Nanobody variants against an ArnR1-like winged helix-turn-helix protein

The site poses a mixed chemical problem: nonpolar patches and exposed backbone lie beside charged side chains, so a binder must cover the surface without stranding polar groups. The target is an ArnR1-like winged helix-turn-helix domain-containing protein from unclassified Candidatus Bathyarchaeota, possibly a single domain of it. All structures and effects on binding described here come from computation, not from laboratory tests.

Target sequence: MERRTRYDIYADILEVIMKRGVMGVTRISYGANLPVDRAKEALEFLSERGMVKEADYGGNRGYVITAKGGEYVTAHRTVKRFIDE

Starting nanobody: QVQLQESGGGLVQAGGSLRLSCAASERAFDLLAMGWFRQAPGREREFLAQINWDGSETYYAESVKDRTTISRDNAKNTVYLEMNNLNADDTGIYFCAAGWNWYLRGEEDYDYWGQGTQVTVSS

Folding the sequences together gives this model.
Amino acid sequence: MERRTRYDIYADILEVIMKRGVMGVTRISYGANLPVDRAKEALEFLSERGMVKEADYGGNRGYVITAKGGEYVTAHRTVKRFIDE
Amino acid sequence: QVQLQESGGGLVQAGGSLRLSCAASERAFDLLAMGWFRQAPGREREFLAQINWDGSETYYAESVKDRTTISRDNAKNTVYLEMNNLNADDTGIYFCAAGWNWYLRGEEDYDYWGQGTQVTVSS
């Protein structure tokens, strides 16, 4: 469903990575329900802001979450609580 | 900032059991991987156990896996460590740790640490 704000999309991407492990763009695109080009743009933004970084774990190359990325998810959940009540 | 507080340490008899708790101040606790470490005097900190964000996967250090259980209660923002059949080698400071990447298990992969709780095993 494409009713998400840009900020919701960032949180969705971060949570997909948190739950599923090191992921490349194509798998993130699928997990966050985004076209690949939109996922690339979001990941560039998240990487530029230091919320994700590239990593290689167990032969899987892709993105992992930084502490700052975790802080974003926390802040996003806090805001959503006010909105969704 | 994730803040962690261990409790349940103290003096335990050899052959006995311990149950430690770690309370987390984090709204997104259900996305955190949680781990337990310990450090004996004069030794390096050693990994004991890890549990993923929803508790569906656990991993244990080989040296303790047959007598140790990690669990979590996401409704209470708490992770637990139970260890049975204690001996003097189990004496040390026990640390709760948290990170956002549950598939990473190194000490350097945990971003947040508690202050630690002392466990002393008497004979």

Numbering runs sequentially along each chain, without an antibody scheme. Edited residues always belong to the binder. At the start, its CDR1 lies mainly against the target helix carrying Thr74 and Arg77, CDR2 touches target Lys19, and CDR3 stretches from target Met18 to the strands carrying Tyr57 and Ile65. The starting design is the first running best.

Variant 1. Leu31Trp + Asn101Leu + Leu104Phe. In CDR1, Leu31 touches target Glu15, Met18, Lys19 and Arg77; in CDR3, Asn101 hydrogen-bonds to the target's Ile65 backbone and Leu104 rests against its Tyr57. Once these edits are introduced, the nanobody is predicted to become a much weaker binder. No reliable binding arrangement emerges, so new contacts cannot be described. Added bulk and the loss of an amide are both plausible causes.

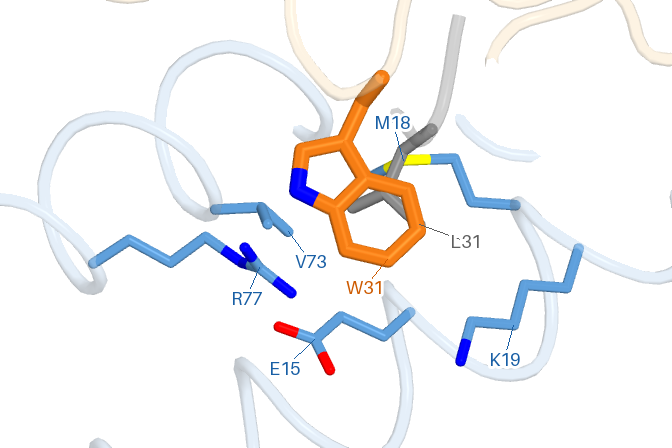
Leu31Trp near target Glu15, Met18, Lys19 and Arg77, with the old side chain gray, the new one orange and target residues blue. Each close-up shows one of several predicted models, with close polar atoms joined by dashes; the description keeps to bonds found in a majority of the models.

Variant 2. Tyr103Asn. This CDR3 tyrosine lies across target Gly21, Val22, Tyr57 and Val64, and its backbone hydrogen-bonds to Tyr57. Our model suggests that Tyr103Asn enhances recognition of the target, and it is carried forward. Asn103 only grazes target Tyr57, while binder Asn101 now reaches target Val64. The contacts alone do not explain the gain; perhaps removing the ring lets the loop settle more comfortably.

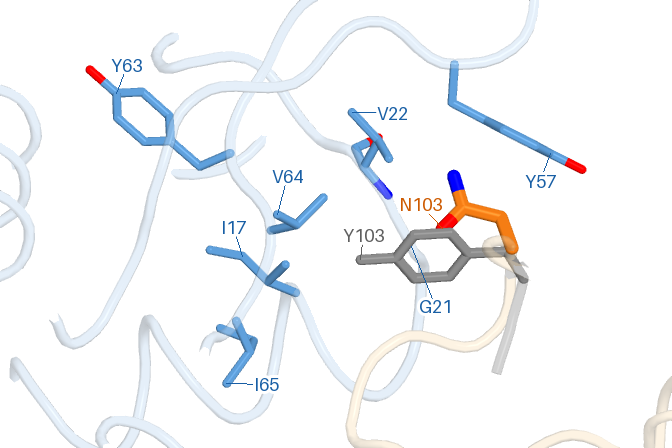
Tyr103Asn beside target Gly21, Val22, Tyr57 and Val64.

Variant 3. Asp109Phe. Asp109, in CDR3, has no lasting contact with the target. Against the running best, the Asp109Phe variant roughly ties on predicted affinity and is not kept. The new ring meets target Tyr57, but binder Leu31 slips off target Glu15 and Lys19, and binder Glu26 loses its hydrogen bond to target Thr74. Gains and losses may cancel.

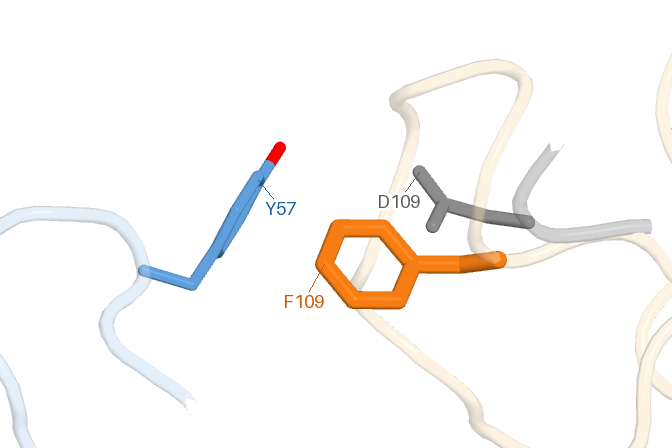
Asp109Phe with target Tyr57.

Variant 4. Ala28Val + Leu31Met. Both sit in CDR1 and touch target Arg77, with Leu31 also reaching Glu15, Met18 and Lys19. Versus the running best, this variant is probably a far weaker binder. Val28 moves to target Thr74, and Met31 trades target Lys19 for Val73. A branched residue and a longer one may together displace CDR1 along the helix, though neither can be blamed alone.

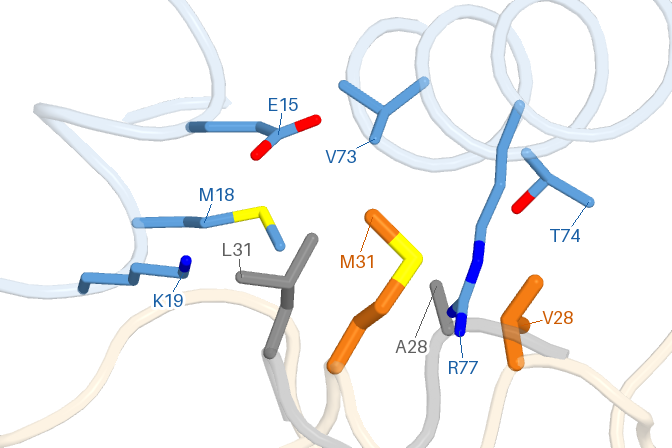
Ala28Val + Leu31Met among target Met18, Val73, Thr74 and Arg77.

Variant 5. Ala28Thr + Leu31Met + Asn101Gln. Ala28 and Leu31 flank target Arg77, while Asn101 touches target Val64 and Ile65 and bonds to the latter's backbone. Comment attached to these edits: they seem to hurt predicted binding badly. Gln101 adds hydrogen bonds to the target backbone at Ile17 and Gly21, yet Thr28 only brushes target Thr74 and Met31 again shifts toward Val73. The CDR1 changes resemble those of variant 4 and may outweigh anything glutamine offers.

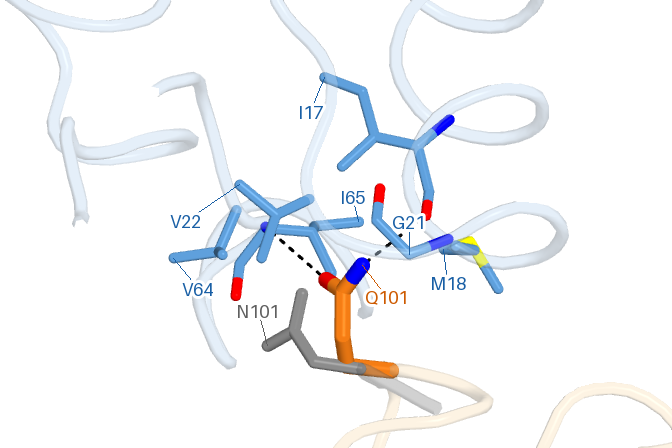
Asn101Gln among target Ile17, Gly21, Val64 and Ile65.

Variant 6. Arg27Pro + Asn101Thr. Arg27, in CDR1, sits near the like charge of target Arg81, and Asn101 bonds to the target's Ile65 backbone. The pair is likely, relative to the running best, detrimental to binding. Pro27 removes the repulsion and touches target Thr74; Thr101 keeps the backbone bond and touches target Gly21 and Val64. These contacts look reasonable, so the cost may lie in how proline or a branched side chain constrains its loop.

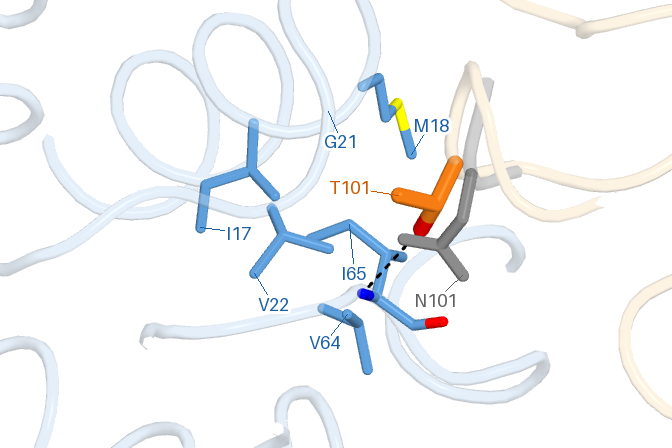
Asn101Thr near target Gly21, Val64 and Ile65.

Variant 7. Asp111Trp. Asp111, late in CDR3, rests against target Ala67. Once Asp111Trp is introduced, the nanobody is expected to bind far more weakly. The indole spreads over target Ile65, Thr66 and Ala67, so it covers more surface to no benefit. It is possibly too bulky for this junction of strand and helix.

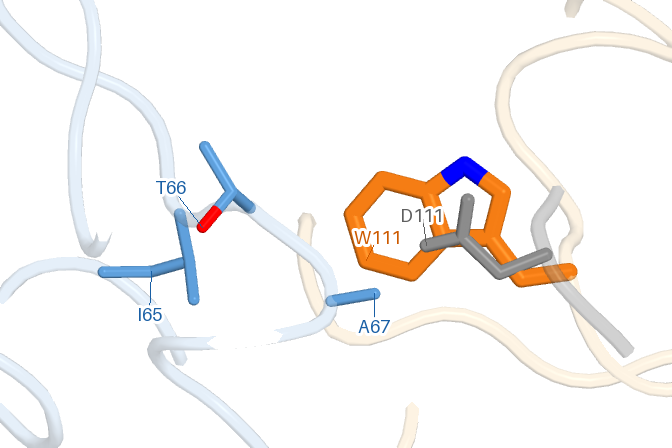
Asp111Trp against target Ile65, Thr66 and Ala67.

Variant 8. Trp53His. Trp53, in CDR2, leans on target Lys19. Our model suggests that Trp53His has little effect on recognition of the target, and the running best stands. His53 makes no persistent contact, while binder Trp102 gains a backbone-to-backbone hydrogen bond with target Met18. The tryptophan's contact with Lys19 therefore appears dispensable.

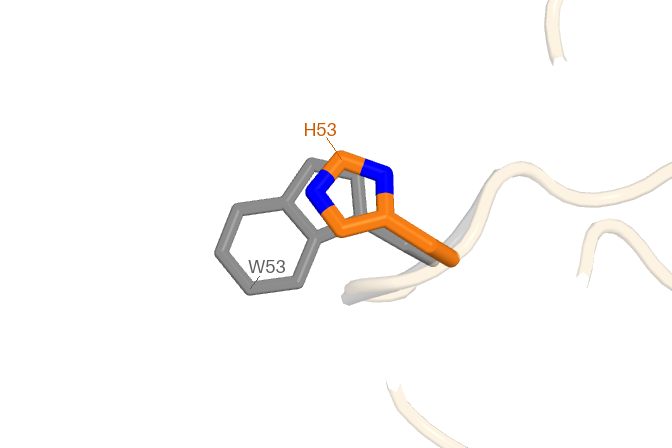
Trp53His, with the old binder laid onto the new pose and no target residue close enough to draw.

Variant 9. Asn103Leu + Asp111Leu. Asn103 skims target Tyr57, and Asp111 touches target Ala67. Against the running best, this variant loses on predicted affinity. Leu103 reaches target Gly21 and Val22 and Leu111 stays on Ala67, but binder Asn101 loses its bond to the target's Ile65 backbone. The new nonpolar contacts may come at the price of moving CDR3 off that polar anchor.

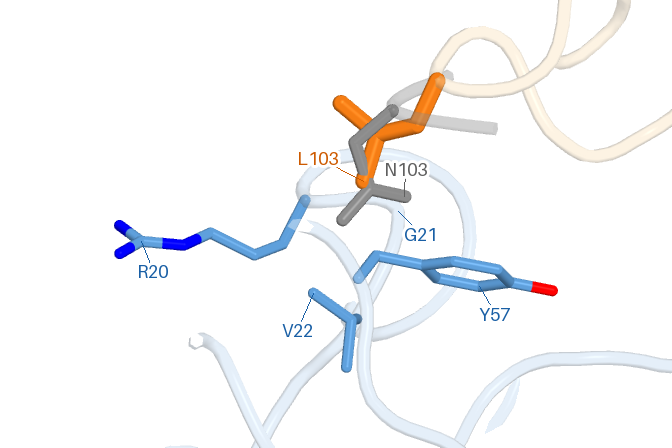
Asn103Leu beside target Gly21, Val22 and Tyr57.

Variant 10. Arg27Asp + Leu31Asn + Trp53Gln. Arg27 faces target Arg81, Leu31 covers target Glu15, Met18, Lys19 and Arg77, and Trp53 touches Lys19. Versus the running best, this variant is probably the weaker binder. Asp27 forms a salt bridge with target Arg81, Asn31 hydrogen-bonds to Thr74 and Arg77, and Gln53 bonds to the Met18 backbone. However, binder Trp100 leaves target Met18. Polar bonds must compete with water and may not repay the lost nonpolar cover.

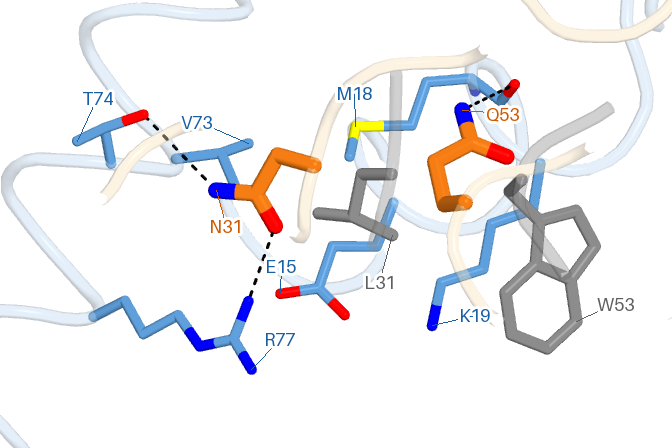
Leu31Asn + Trp53Gln near target Met18, Lys19, Thr74 and Arg77.

Variant 11. Gly106Ala + Asp109Phe + Asp111His. Of these CDR3 residues, only Asp111 steadily touches the target, at Ala67. Comment attached to these edits: they seem to help predicted binding, and all three are carried forward. Ala106 grazes target Tyr57, Phe109 lies against it, and His111 spans target Thr66 and Ala67. Since Asp109Phe alone was neutral, the gain presumably needs one or both of its companions. Alanine may steady the loop, and histidine may fit where tryptophan was too large.

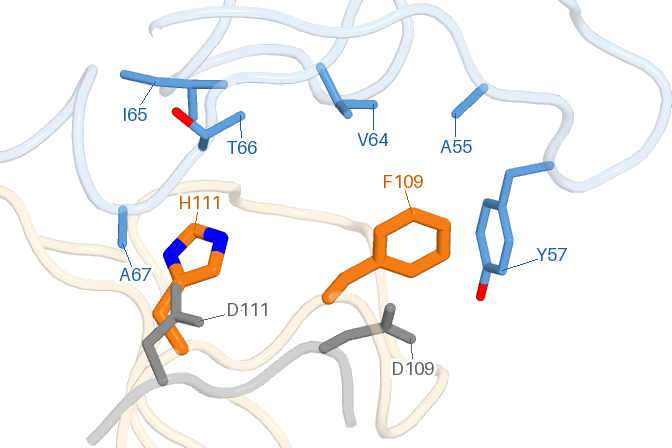
Asp109Phe + Asp111His near target Ala55, Tyr57, Thr66 and Ala67.

Variant 12. Trp100His + Asn103Ala + Arg105Val. In CDR3, Trp100 contacts target Met18, Ile65, Ala67 and Gly70, Asn103 brushes target Arg20 and Tyr57, and the Arg105 backbone bonds to Tyr57. The set is likely, relative to the running best, strongly detrimental to binding. His100 no longer reaches target Ala67, and Ala103 and Val105 make no lasting contact. A smaller, more polar ring may underfill the hollow around position 100, although the other edits could contribute.

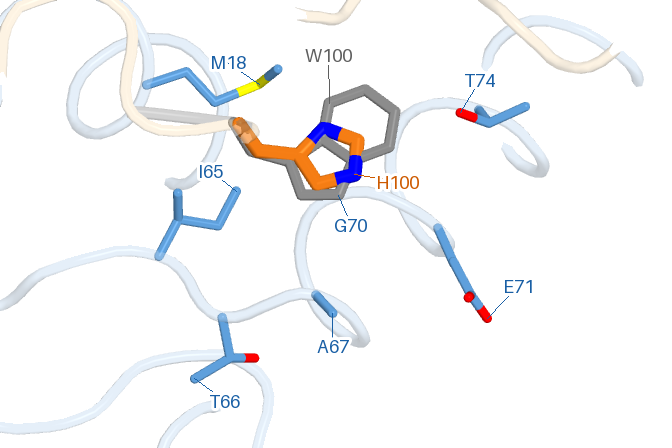
Trp100His among target Met18, Ile65, Ala67 and Gly70.

Variant 13. Asn103Ile + Tyr112Arg. Asn103 lightly touches target Arg20 and Tyr57, as Tyr112 does target Ala67 and Glu71. Once these edits are introduced, the modelled binding becomes much weaker. Ile103 presses against target Val22 and Tyr57, and Arg112 forms no stable pair with Glu71. Binder Trp102 loses its backbone bond to target Met18. As in variant 9, a nonpolar residue at 103 accompanies a lost backbone bond nearby, which suggests a disturbed loop.

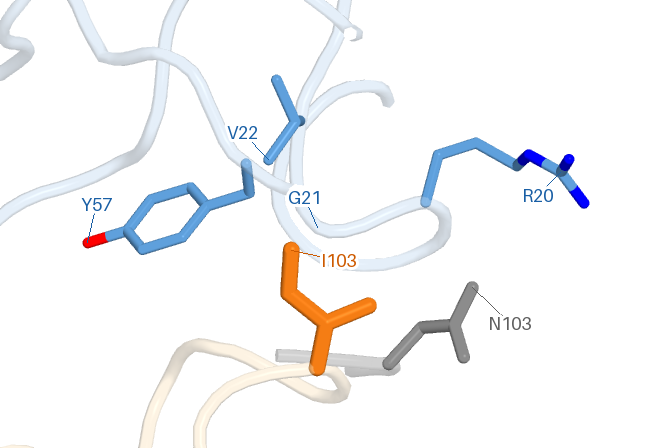
Asn103Ile beside target Arg20, Val22 and Tyr57.

Variant 14. Trp53Gly + Gly99Ser. Trp53 rests on target Lys19, and Gly99, at the start of CDR3, has no regular target contact. Our model suggests that the pair enhances recognition of the target, and both edits join the running best. Neither new residue holds a contact, but binder Trp100 now hydrogen-bonds to the target's Ala67 backbone, and binder Asn103 to its Lys19 backbone. The effect looks indirect: freed space, the serine, or both may let CDR3 reseat.

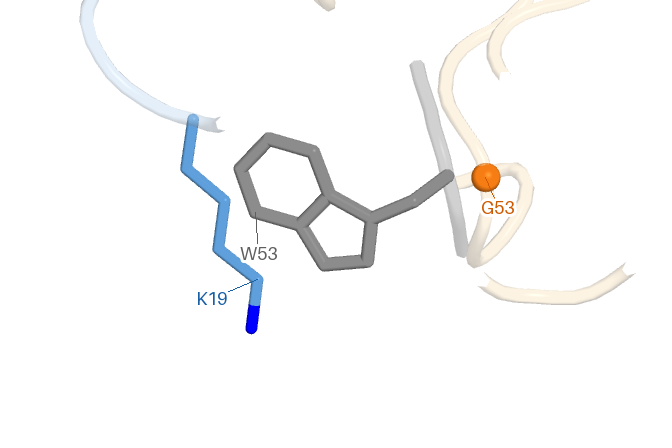
Trp53Gly with target Lys19.

Variant 15. Ala106Gly + Phe109Asp + His111Ala. Ala106 and Phe109 now both lie against target Tyr57, Phe109 also reaches target Ala55, and His111 covers target Thr66 and Ala67. Against the running best, this variant loses heavily on predicted affinity. All three positions fall out of contact, and binder Trp100 loses its hold on target Ala67. This largely undoes variant 11 and supports the inference that these residues matter as a group.

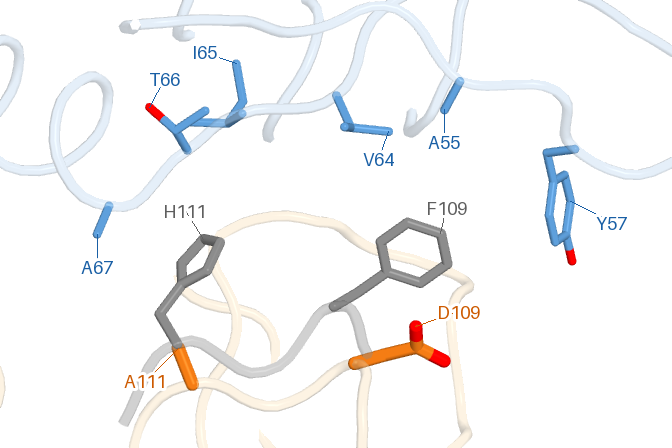
Phe109Asp + His111Ala near target Ala55, Tyr57, Thr66 and Ala67.

Variant 16. Ala106Val + Tyr112Ser. Ala106 meets target Tyr57, and Tyr112 sits at the fringe of target Ala67 and Glu71. Versus the running best, this variant is probably the poorer binder. Val106 keeps the Tyr57 contact and Ser112 has none, while binder Trp100 loses target Met18 and its bond to the Ala67 backbone. Either valine's bulk or the missing tyrosine could shift the loop.

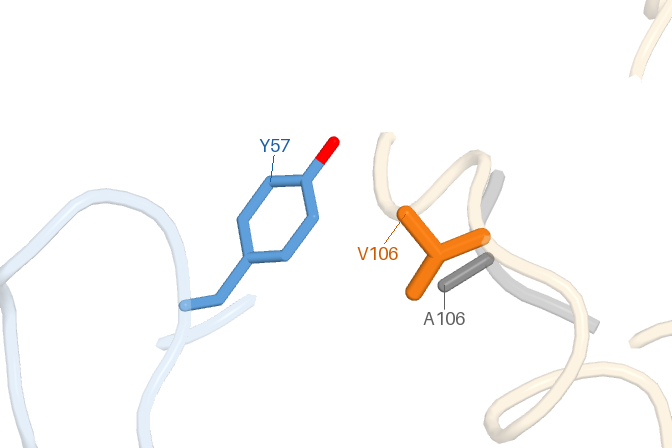
Ala106Val with target Tyr57.

Variant 17. Asp30Phe. Asp30, in CDR1, forms a salt bridge with target Arg77. Comment attached to Asp30Phe: it seems not to matter for predicted binding, and it is not kept. Phe30 lies against the same arginine. An aromatic ring can pair favorably with an arginine side chain, which may make up for the salt bridge.

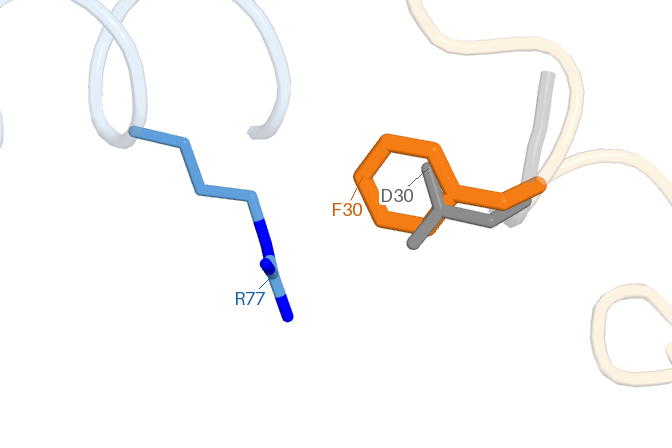
Asp30Phe with target Arg77.

Variant 18. Leu31Glu. Leu31 now touches target Met18 and Arg77. Leu31Glu is likely, relative to the running best, detrimental to binding. Glu31 gains a salt bridge with target Arg77 but leaves Met18, and binder Trp100 loses its bond to the target's Ala67 backbone. With binder Asp30 already paired to that arginine, another acid probably adds less than the leucine's nonpolar contact was worth.

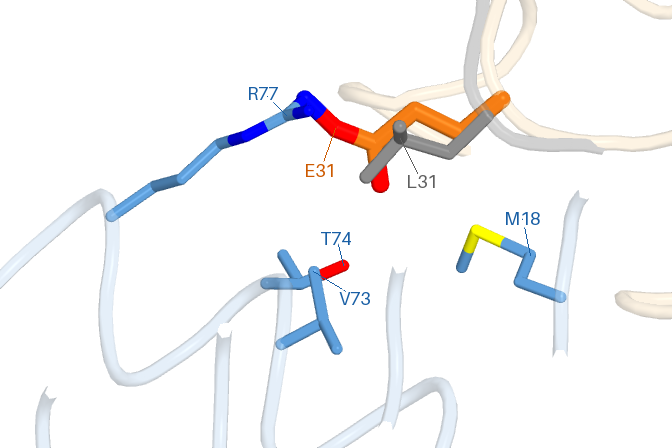
Leu31Glu near target Met18 and Arg77.

The overall best is variant 14, carrying Trp53Gly + Gly99Ser + Tyr103Asn + Gly106Ala + Asp109Phe + Asp111His. It is predicted to bind far better than the starting design, with a confidently modelled interface.

Final nanobody: QVQLQESGGGLVQAGGSLRLSCAASERAFDLLAMGWFRQAPGREREFLAQINGDGSETYYAESVKDRTTISRDNAKNTVYLEMNNLNADDTGIYFCAASWNWNLRAEEFYHYWGQGTQVTVSS

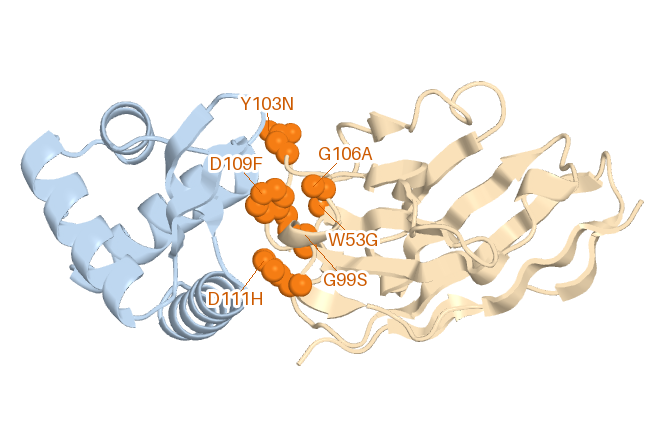
The whole final complex, with the target pale blue, the binder pale orange and side chains that differ from the start shown as orange spheres.

For this target, the predictions favor an interface carried mainly by CDR3, with nonpolar cover around hydrogen bonds to the target's backbone. Binder Trp100 offers a large ring to target Met18, Ala67 and Gly70. Binder Asn101, Trp102 and Asn103 bond to the target backbone at Ile65, Met18 and Lys19, respectively, and a small polar residue is preferred to tyrosine at 103. Binder Leu104 covers target Gly21, Val22, Tyr57 and Val64. A small Ala106 and an aromatic Phe109 flank target Tyr57, and the modest ring of His111 suits target Thr66 and Ala67, though the support for these three is joint.

Outside CDR3, the predictions favor a small residue at binder position 28 and leucine at 31, between target Met18 and Arg77. Position 30 accepts either an acid or an aromatic ring, and 53 needs no large side chain. They disfavor tryptophan at 111 and glutamate at 31 and, less certainly because the edits came in combinations, branched residues at 28, aliphatic ones at 103 and a smaller ring at 100. Extra salt bridges or contacts are best avoided when they unseat CDR3 from the target's backbone.